# Designing an antibody against an EFG/EF2 domain protein

The target is a translation elongation factor EFG/EF2 domain-containing protein from Actinomycetes.

Target sequence: MTPLPVPVRDVRVRVRMNACCGPFALVVADFEPPGADGALEVVSAVSERRLPAEFLPALREGLLEGLGEVTAAVLITDGAFHEVDSSELGYRIAGREGGRAALVGAGLLPPREADALRWATWPGRPRPGRKRNRP

Starting antibody Fv, numbered sequentially along each chain: VH: QVQLVQSGAEVKKPGSSVKVSCKASGYNFIGHYIHWVRQAPGQGLEWMGWILPYNGDTQYNEKFKGRVTITADKSTSTAYMELSSLRSEDTAVYYCARERLLTLYWGQGTTVTVSS VL: DIQMTQSPSSLSASVGDRVTITCKASQNINKFLAWYQQKPGKAPKSLISSADKLQSGVPSRFSGSGSGTDFTLTISSLQPEDFATYFCQQHKSESVTFGQGTKVEIK

Predicted starting complex, target first:
Amino acid sequence: MTPLPVPVRDVRVRVRMNACCGPFALVVADFEPPGADGALEVVSAVSERRLPAEFLPALREGLLEGLGEVTAAVLITDGAFHEVDSSELGYRIAGREGGRAALVGAGLLPPREADALRWATWPGRPRPGRKRNRP
Amino acid sequence: QVQLVQSGAEVKKPGSSVKVSCKASGYNFIGHYIHWVRQAPGQGLEWMGWILPYNGDTQYNEKFKGRVTITADKSTSTAYMELSSLRSEDTAVYYCARERLLTLYWGQGTTVTVSS
Amino acid sequence: DIQMTQSPSSLSASVGDRVTITCKASQNINKFLAWYQQKPGKAPKSLISSADKLQSGVPSRFSGSGSGTDFTLTISSLQPEDFATYFCQQHKSESVTFGQGTKVEIK
Repeated sequence: MTPLPVPVRDVRVRVRMNACCGPFALVVADFEPPGADGALEVVSAVSERRLPAEFLPALREGLLEGLGEVTAAVLITDGAFHEVDSSELGYRIAGREGGRAALVGAGLLPPREADALRWATWPGRPRPGRKRNRP
Repeated sequence: QVQLVQSGAEVKKPGSSVKVSCKASGYNFIGHYIHWVRQAPGQGLEWMGWILPYNGDTQYNEKFKGRVTITADKSTSTAYMELSSLRSEDTAVYYCARERLLTLYWGQGTTVTVSS
Repeated sequence: DIQMTQSPSSLSASVGDRVTITCKASQNINKFLAWYQQKPGKAPKSLISSADKLQSGVPSRFSGSGSGTDFTLTISSLQPEDFATYFCQQHKSESVTFGQGTKVEIK
């Protein structure tokens, strides 16, 4: 298990499928290096209204998928849910994208891996468009 | 075990500067924010700023108007706070604190006395 | 800046009493609130994070509640070692602010 080496803050994941009425989930999280036990720790600092606790297990499953063998402490700092469109699938997808975003942001994945993220943004996200050779 | 050990007490004259050190051990030093907080005698806690040692990013309380500089030395796992142009109202205990999940874990404190 | 206001500023209580301290934020801080205990001459000690998460090694007589702007620290049965000053802290913003403190004294 590899510890997340540095924090990645303000990872915002807004899952919204192209099809009408598809899964919706909005999660904002801070990722930090893990605590002493080296396990994934997920703590919610948002109200039930913003992120119902029933979705936290799915979010945790997604985070495990996205982070893989990397461990971290994760603080949920904001959320939104939609009574009709939100689902466990949406939050699992949000967790997976958030976890992958944290790996890119921490330098554990190449910057190009951000190109595969459909819904995640964060302050340091590599820009999709490149202007490499125009000084 | 996690420890933050601060430098010893200082007595300073008005107009001078003080630099307090905070040596960290038992955790990933570069991966966590370190805060500086002071407490004047008989008073509450006053946040001064933070640094992320990984990249040197800082945030300061505007009250100090550029008098405070927070730095970190990754090779020694030590953070520093320097306060310049000292006044008698800067007499306080100065704490460093490691942030984890938006909560602070404190060093033992350093007493700085500013007197003529 | 987000202002944090504690009530009361001080209180007197006996061992065994239920003590309640409140903290009010000037704007919504979700659950980005921590509680600290400070004894004279000592550094603050973290009691509660995220408004209601009890820190490791903290006795279960301590509890926190609240979300948004109104928060409460409760000591269900005050013990001699609990006479101290208690501070709340917000970290919703990149800057940190503390409440002014609540001194709990023996009656």

Every structure and binding outcome here comes from prediction rather than measurement.

## Around the target's P5–R9 stretch

Problem 1. Heavy-chain D57 and light-chain E94 make no steady target contact. Does heavy-chain D57E with light-chain E94R make a better binder?

Solution. No, predicted binding is about the same, so the starting design remains the parent, the best so far. Light-chain R94 only grazes target R9, and heavy-chain E57 stays unengaged.

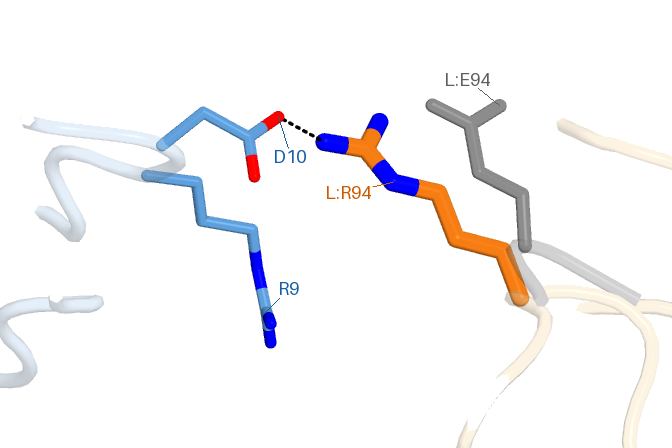
Light-chain E94R near target R9 and D10, with the old side chain gray, the new orange and the target blue. Dashes in these pictures mark polar contacts in a single prediction; some don't hold up in repeat predictions, and the text doesn't count them.

Problem 2. Heavy-chain G31 brushes target P5, V6, P7 and P33; heavy-chain L52 rests against P7. Does heavy-chain G31F/L52M weaken binding, as my colleague thinks?

Solution. Yes, predicted binding is far weaker. No reliable pose emerges. Glycine may suit a tight space, though methionine could share the blame.

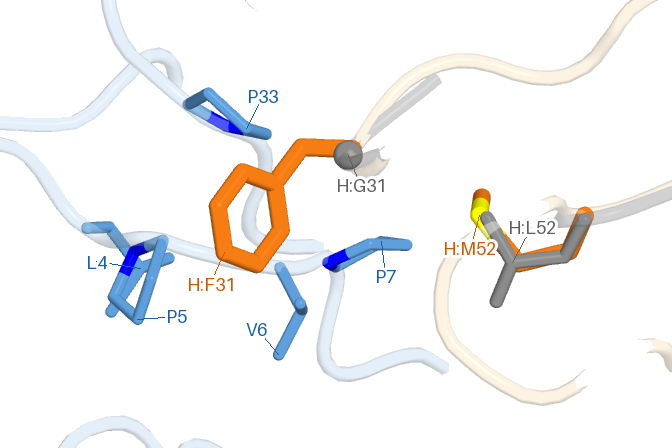
Heavy-chain G31F/L52M overlaid on the parent's pose, near target P5, V6, P7 and P33.

Problem 3. Heavy-chain E99 forms a salt bridge with target R9 but lies near negatively charged E32; light-chain H91 grazes R9. What does heavy-chain E99Q with light-chain H91G do?

Solution. It impairs predicted binding. Glutamine only brushes target E32 and glycine makes no steady contact, so leaving R9 with less support may be the cost.

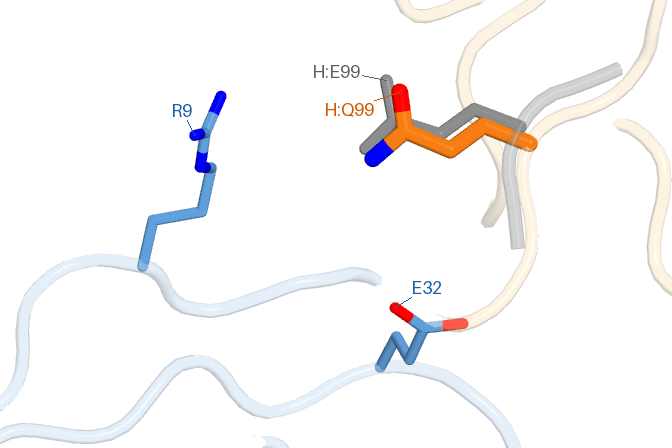
Heavy-chain E99Q near target R9 and E32.

Problem 4. Heavy-chain G31 skims target P5–P7, and heavy-chain L101's backbone hydrogen-bonds to target E32. Does heavy-chain G31S/L101F improve the binder?

Solution. No, it is predicted to be far worse. Both side chains grow, suggesting crowding, but there is no dependable pose to check.

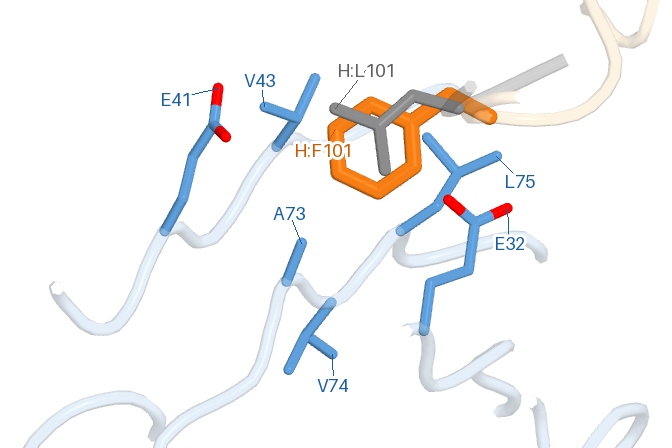
Heavy-chain L101F near target E32, V43, A73 and L75.

Problem 5. Heavy-chain G31 lies beside target P5–P7, and light-chain K53 brushes target V43 and S44. My colleague expects heavy-chain G31W with light-chain K53M to bind more poorly. Do you?

Solution. The prediction agrees, by a wide margin. The antibody cannot be placed confidently, perhaps because tryptophan overfills glycine's space.

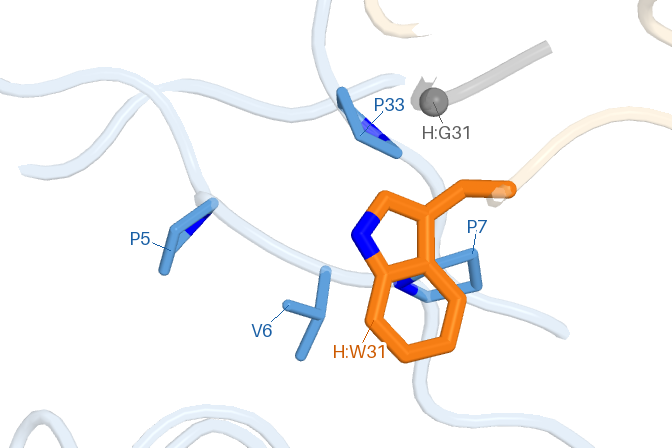
Heavy-chain G31W near target P5, V6, P7 and P33.

Problem 6. Neither heavy-chain L104 nor light-chain E94 steadily touches the target. How does heavy-chain L104F with light-chain E94R affect binding?

Solution. Predicted binding hardly changes. Phenylalanine stays unengaged. Arginine pairs with target D30 but approaches positively charged R9, which loses its bridge to heavy-chain E99. These effects may cancel.

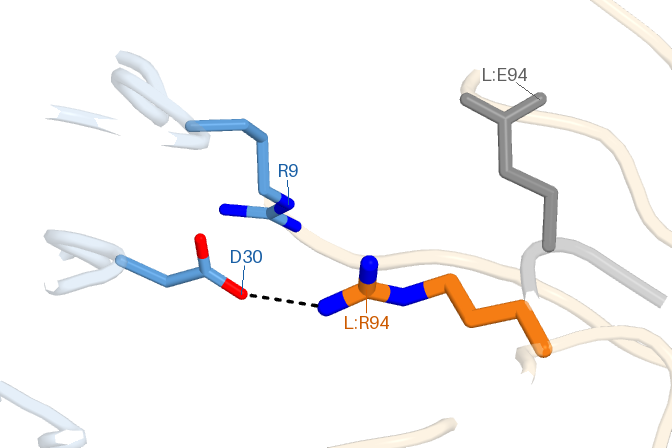
Light-chain E94R near target R9 and D30.

Problem 7. Heavy-chain Y33 lies against target P7 and R9, and heavy-chain L52 against P7. Does heavy-chain Y33I/L52F make a better binder?

Solution. No, a worse one is predicted. Phenylalanine keeps target P7, but isoleucine scarcely reaches R9, whose salt bridge also disappears. Those losses may outweigh new packing elsewhere.

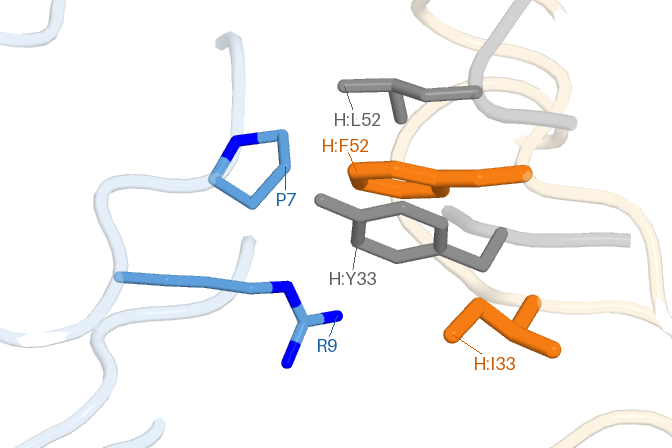
Heavy-chain Y33I/L52F near target P7 and R9.

## The target's A45, L75 and T77 patch, and R9

Problem 8. Heavy-chain E99 pairs with target R9; light-chain F32 covers target A45 and T77. Is my colleague justified in expecting weaker binding from heavy-chain E99W with light-chain F32Y?

Solution. Yes, predicted binding is far weaker. Added bulk at either site could be responsible, but no trustworthy pose shows which.

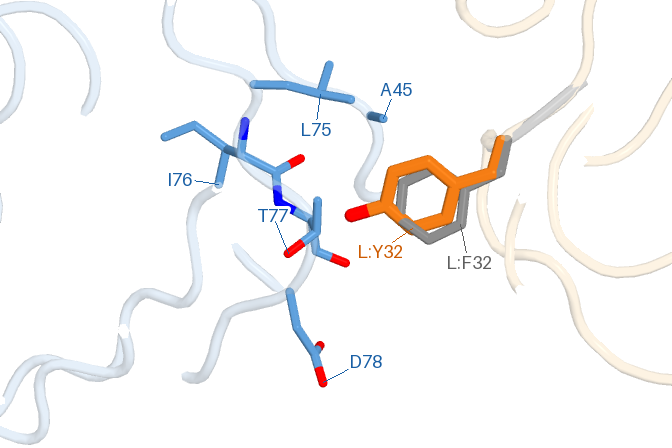
Light-chain F32Y overlaid on the parent's pose, near target A45, L75 and T77.

Problem 9. Light-chain S50 grazes target A45 and L75, while light-chain E94 has no steady partner. What does light-chain S50F/E94H do?

Solution. It enhances predicted binding and becomes the parent. Phenylalanine meets target A45, and histidine settles against R9. Either could help; mostly neutral histidine can approach arginine without repulsion.

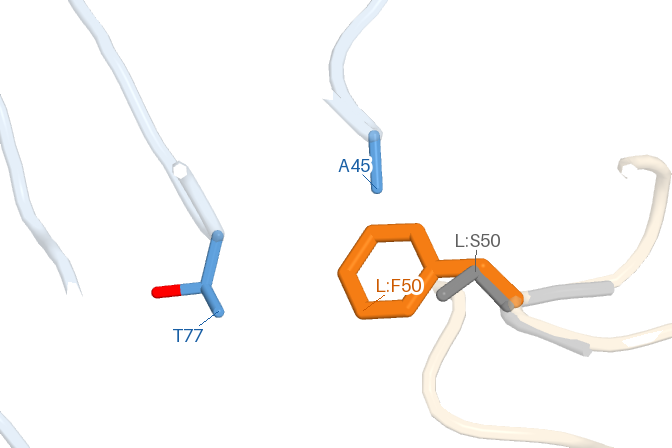
Light-chain S50F near target A45 and T77, with the earlier binder overlaid on the new pose.

Problem 10. Heavy-chain E99 still bridges to target R9 near E32, and light-chain F32 rests on target T77. Does heavy-chain E99Q with light-chain F32L improve the binder?

Solution. Yes, the predicted gain is large, and both substitutions carry forward. Leucine contacts target A45 and T77, while light-chain N30 gains target V46 and a hydrogen bond to T77's backbone, suggesting a closer fit. Glutamine brushes target E32 without repulsion. Unlike in round 3, light-chain H94 is available to R9, perhaps making the salt bridge dispensable.

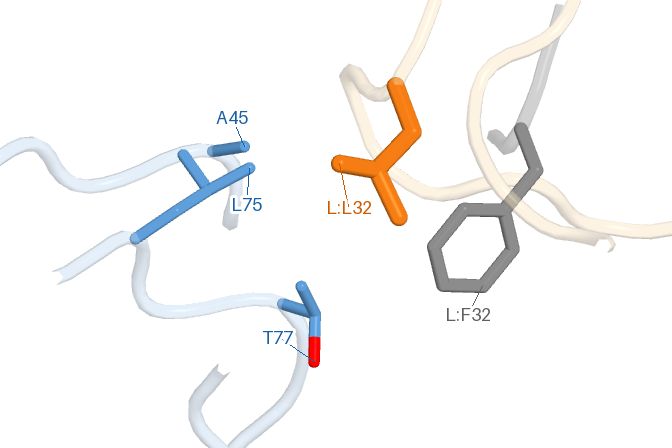
Light-chain F32L near target A45, L75 and T77.

Problem 11. Light-chain F50 now covers target V43, A45 and L75; light-chain H91 lacks steady contact. Does light-chain F50S/H91G bind more poorly, as my colleague suspects?

Solution. No, it is predicted to bind more strongly and becomes the parent. Serine keeps target A45, while heavy-chain L101 gains V43 and L75, possibly using space the ring vacates. The contacts do not reveal glycine's contribution.

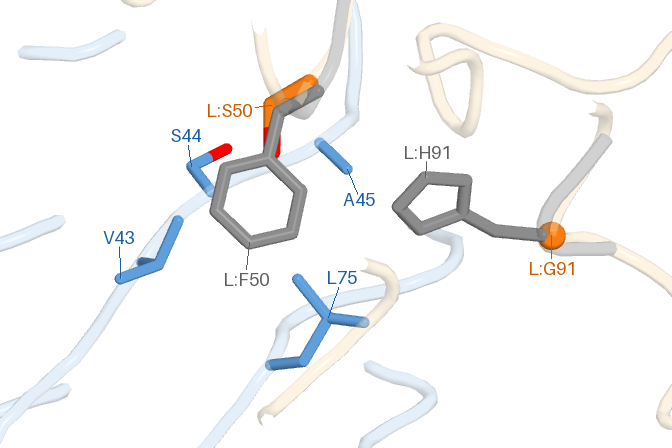
Light-chain F50S/H91G near target V43, S44, A45 and L75.

Problem 12. Heavy-chain H32 touches target E32 and P33; light-chain L32 sits against target A45, L75 and T77. Can you explain the effect of heavy-chain H32Y with light-chain L32F?

Solution. It greatly impairs predicted binding. Tyrosine hydrogen-bonds to the target backbone at P33 and P34, and phenylalanine keeps leucine's partners. However, heavy-chain L101 loses target L75 and light-chain N30 loses target D78, suggesting that larger rings displace neighbors.

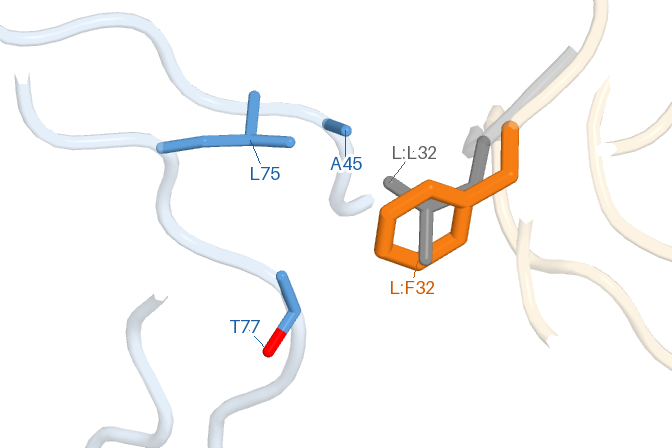
Light-chain L32F near target A45, L75 and T77.

## Along the flanking loops

Problem 13. Heavy-chain Y54 touches target V6; light-chain N30 touches target V46 and hydrogen-bonds to D78 and T77's backbone. Does heavy-chain Y54R with light-chain N30L make a better binder?

Solution. No, predicted binding worsens. Arginine keeps target V6, and leucine contacts V46, R50 and D78, but packing probably cannot replace asparagine's hydrogen bonds.

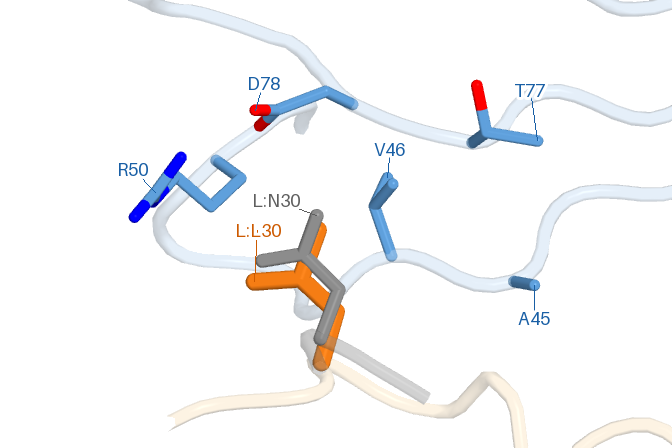
Light-chain N30L near target V46, R50, T77 and D78.

Problem 14. Heavy-chain G31 skims target P5, P7 and P33; light-chain L32 covers target A45, L75 and T77. My colleague thinks heavy-chain G31S with light-chain L32F weakens binding. What is your opinion?

Solution. Predicted binding does fall, sharply. Serine hydrogen-bonds to target P5's backbone and phenylalanine retains leucine's contacts, but heavy-chain packing against target E32 and L75 diminishes. Both substitutions appear in earlier losing pairs, so either may disturb the fit.

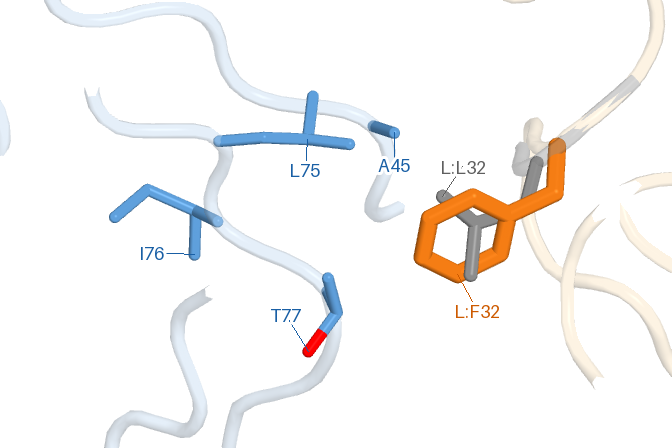
Light-chain L32F near target A45, L75, I76 and T77.

Problem 15. Heavy-chain Y54 touches target V6, and light-chain H94 hydrogen-bonds to target R9 and D10. What does heavy-chain Y54H with light-chain H94R do?

Solution. It leaves predicted binding about the same, and the parent stays. Histidine keeps target V6. Arginine's salt bridge to target D10 may be offset by repulsion from R9.

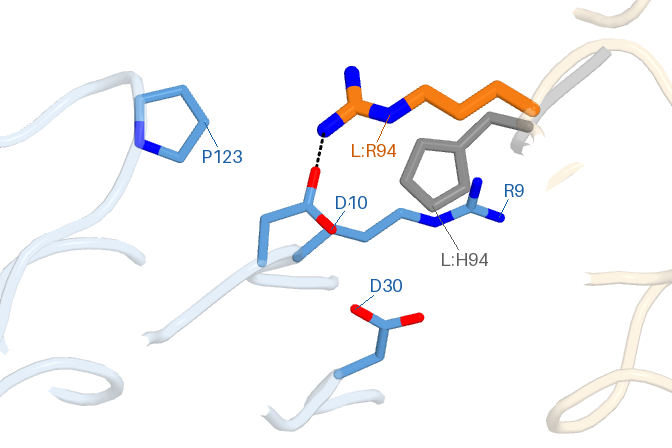
Light-chain H94R near target R9, D10 and D30.

## The whole interface

The best design comes from round 11 and is predicted to bind far better than the start. It carries heavy-chain E99Q and light-chain F32L/H91G/E94H.

Final sequence: VH: QVQLVQSGAEVKKPGSSVKVSCKASGYNFIGHYIHWVRQAPGQGLEWMGWILPYNGDTQYNEKFKGRVTITADKSTSTAYMELSSLRSEDTAVYYCARQRLLTLYWGQGTTVTVSS VL: DIQMTQSPSSLSASVGDRVTITCKASQNINKLLAWYQQKPGKAPKSLISSADKLQSGVPSRFSGSGSGTDFTLTISSLQPEDFATYFCQQGKSHSVTFGQGTKVEIK

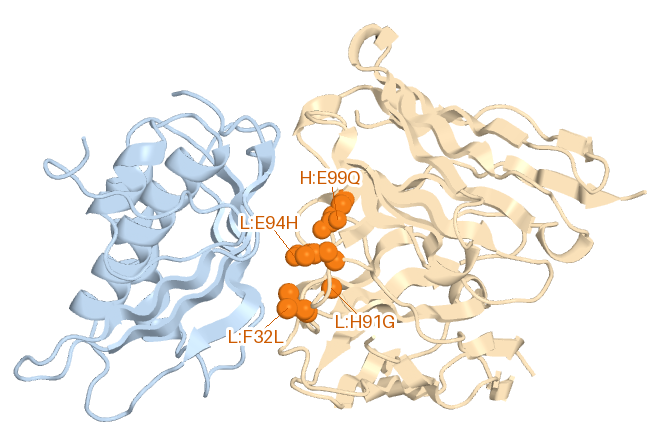
The final complex, with the target pale blue, the binder pale orange and changed side chains as orange spheres.

Although paired substitutions leave individual credit uncertain, the predictions favor leucines around target L75: light-chain L32 and heavy-chain L101 and L102. They favor hydrogen-bonding side chains at light-chain N30, facing target T77 and D78, and polar rings at heavy-chain Y33 and light-chain H94, facing target R9. With R9 supported, neutral heavy-chain Q99 appears to suit target E32. Heavy-chain R100 supplies a positive partner for target E41, while heavy-chain H32, L52 and Y54 cover target P33, P7 and V6.

The predictions argue against enlarging heavy-chain G31, placing aromatic rings at light-chain position 32 or heavy-chain positions 99 and 101, and trading light-chain N30's hydrogen bonds for nonpolar contact.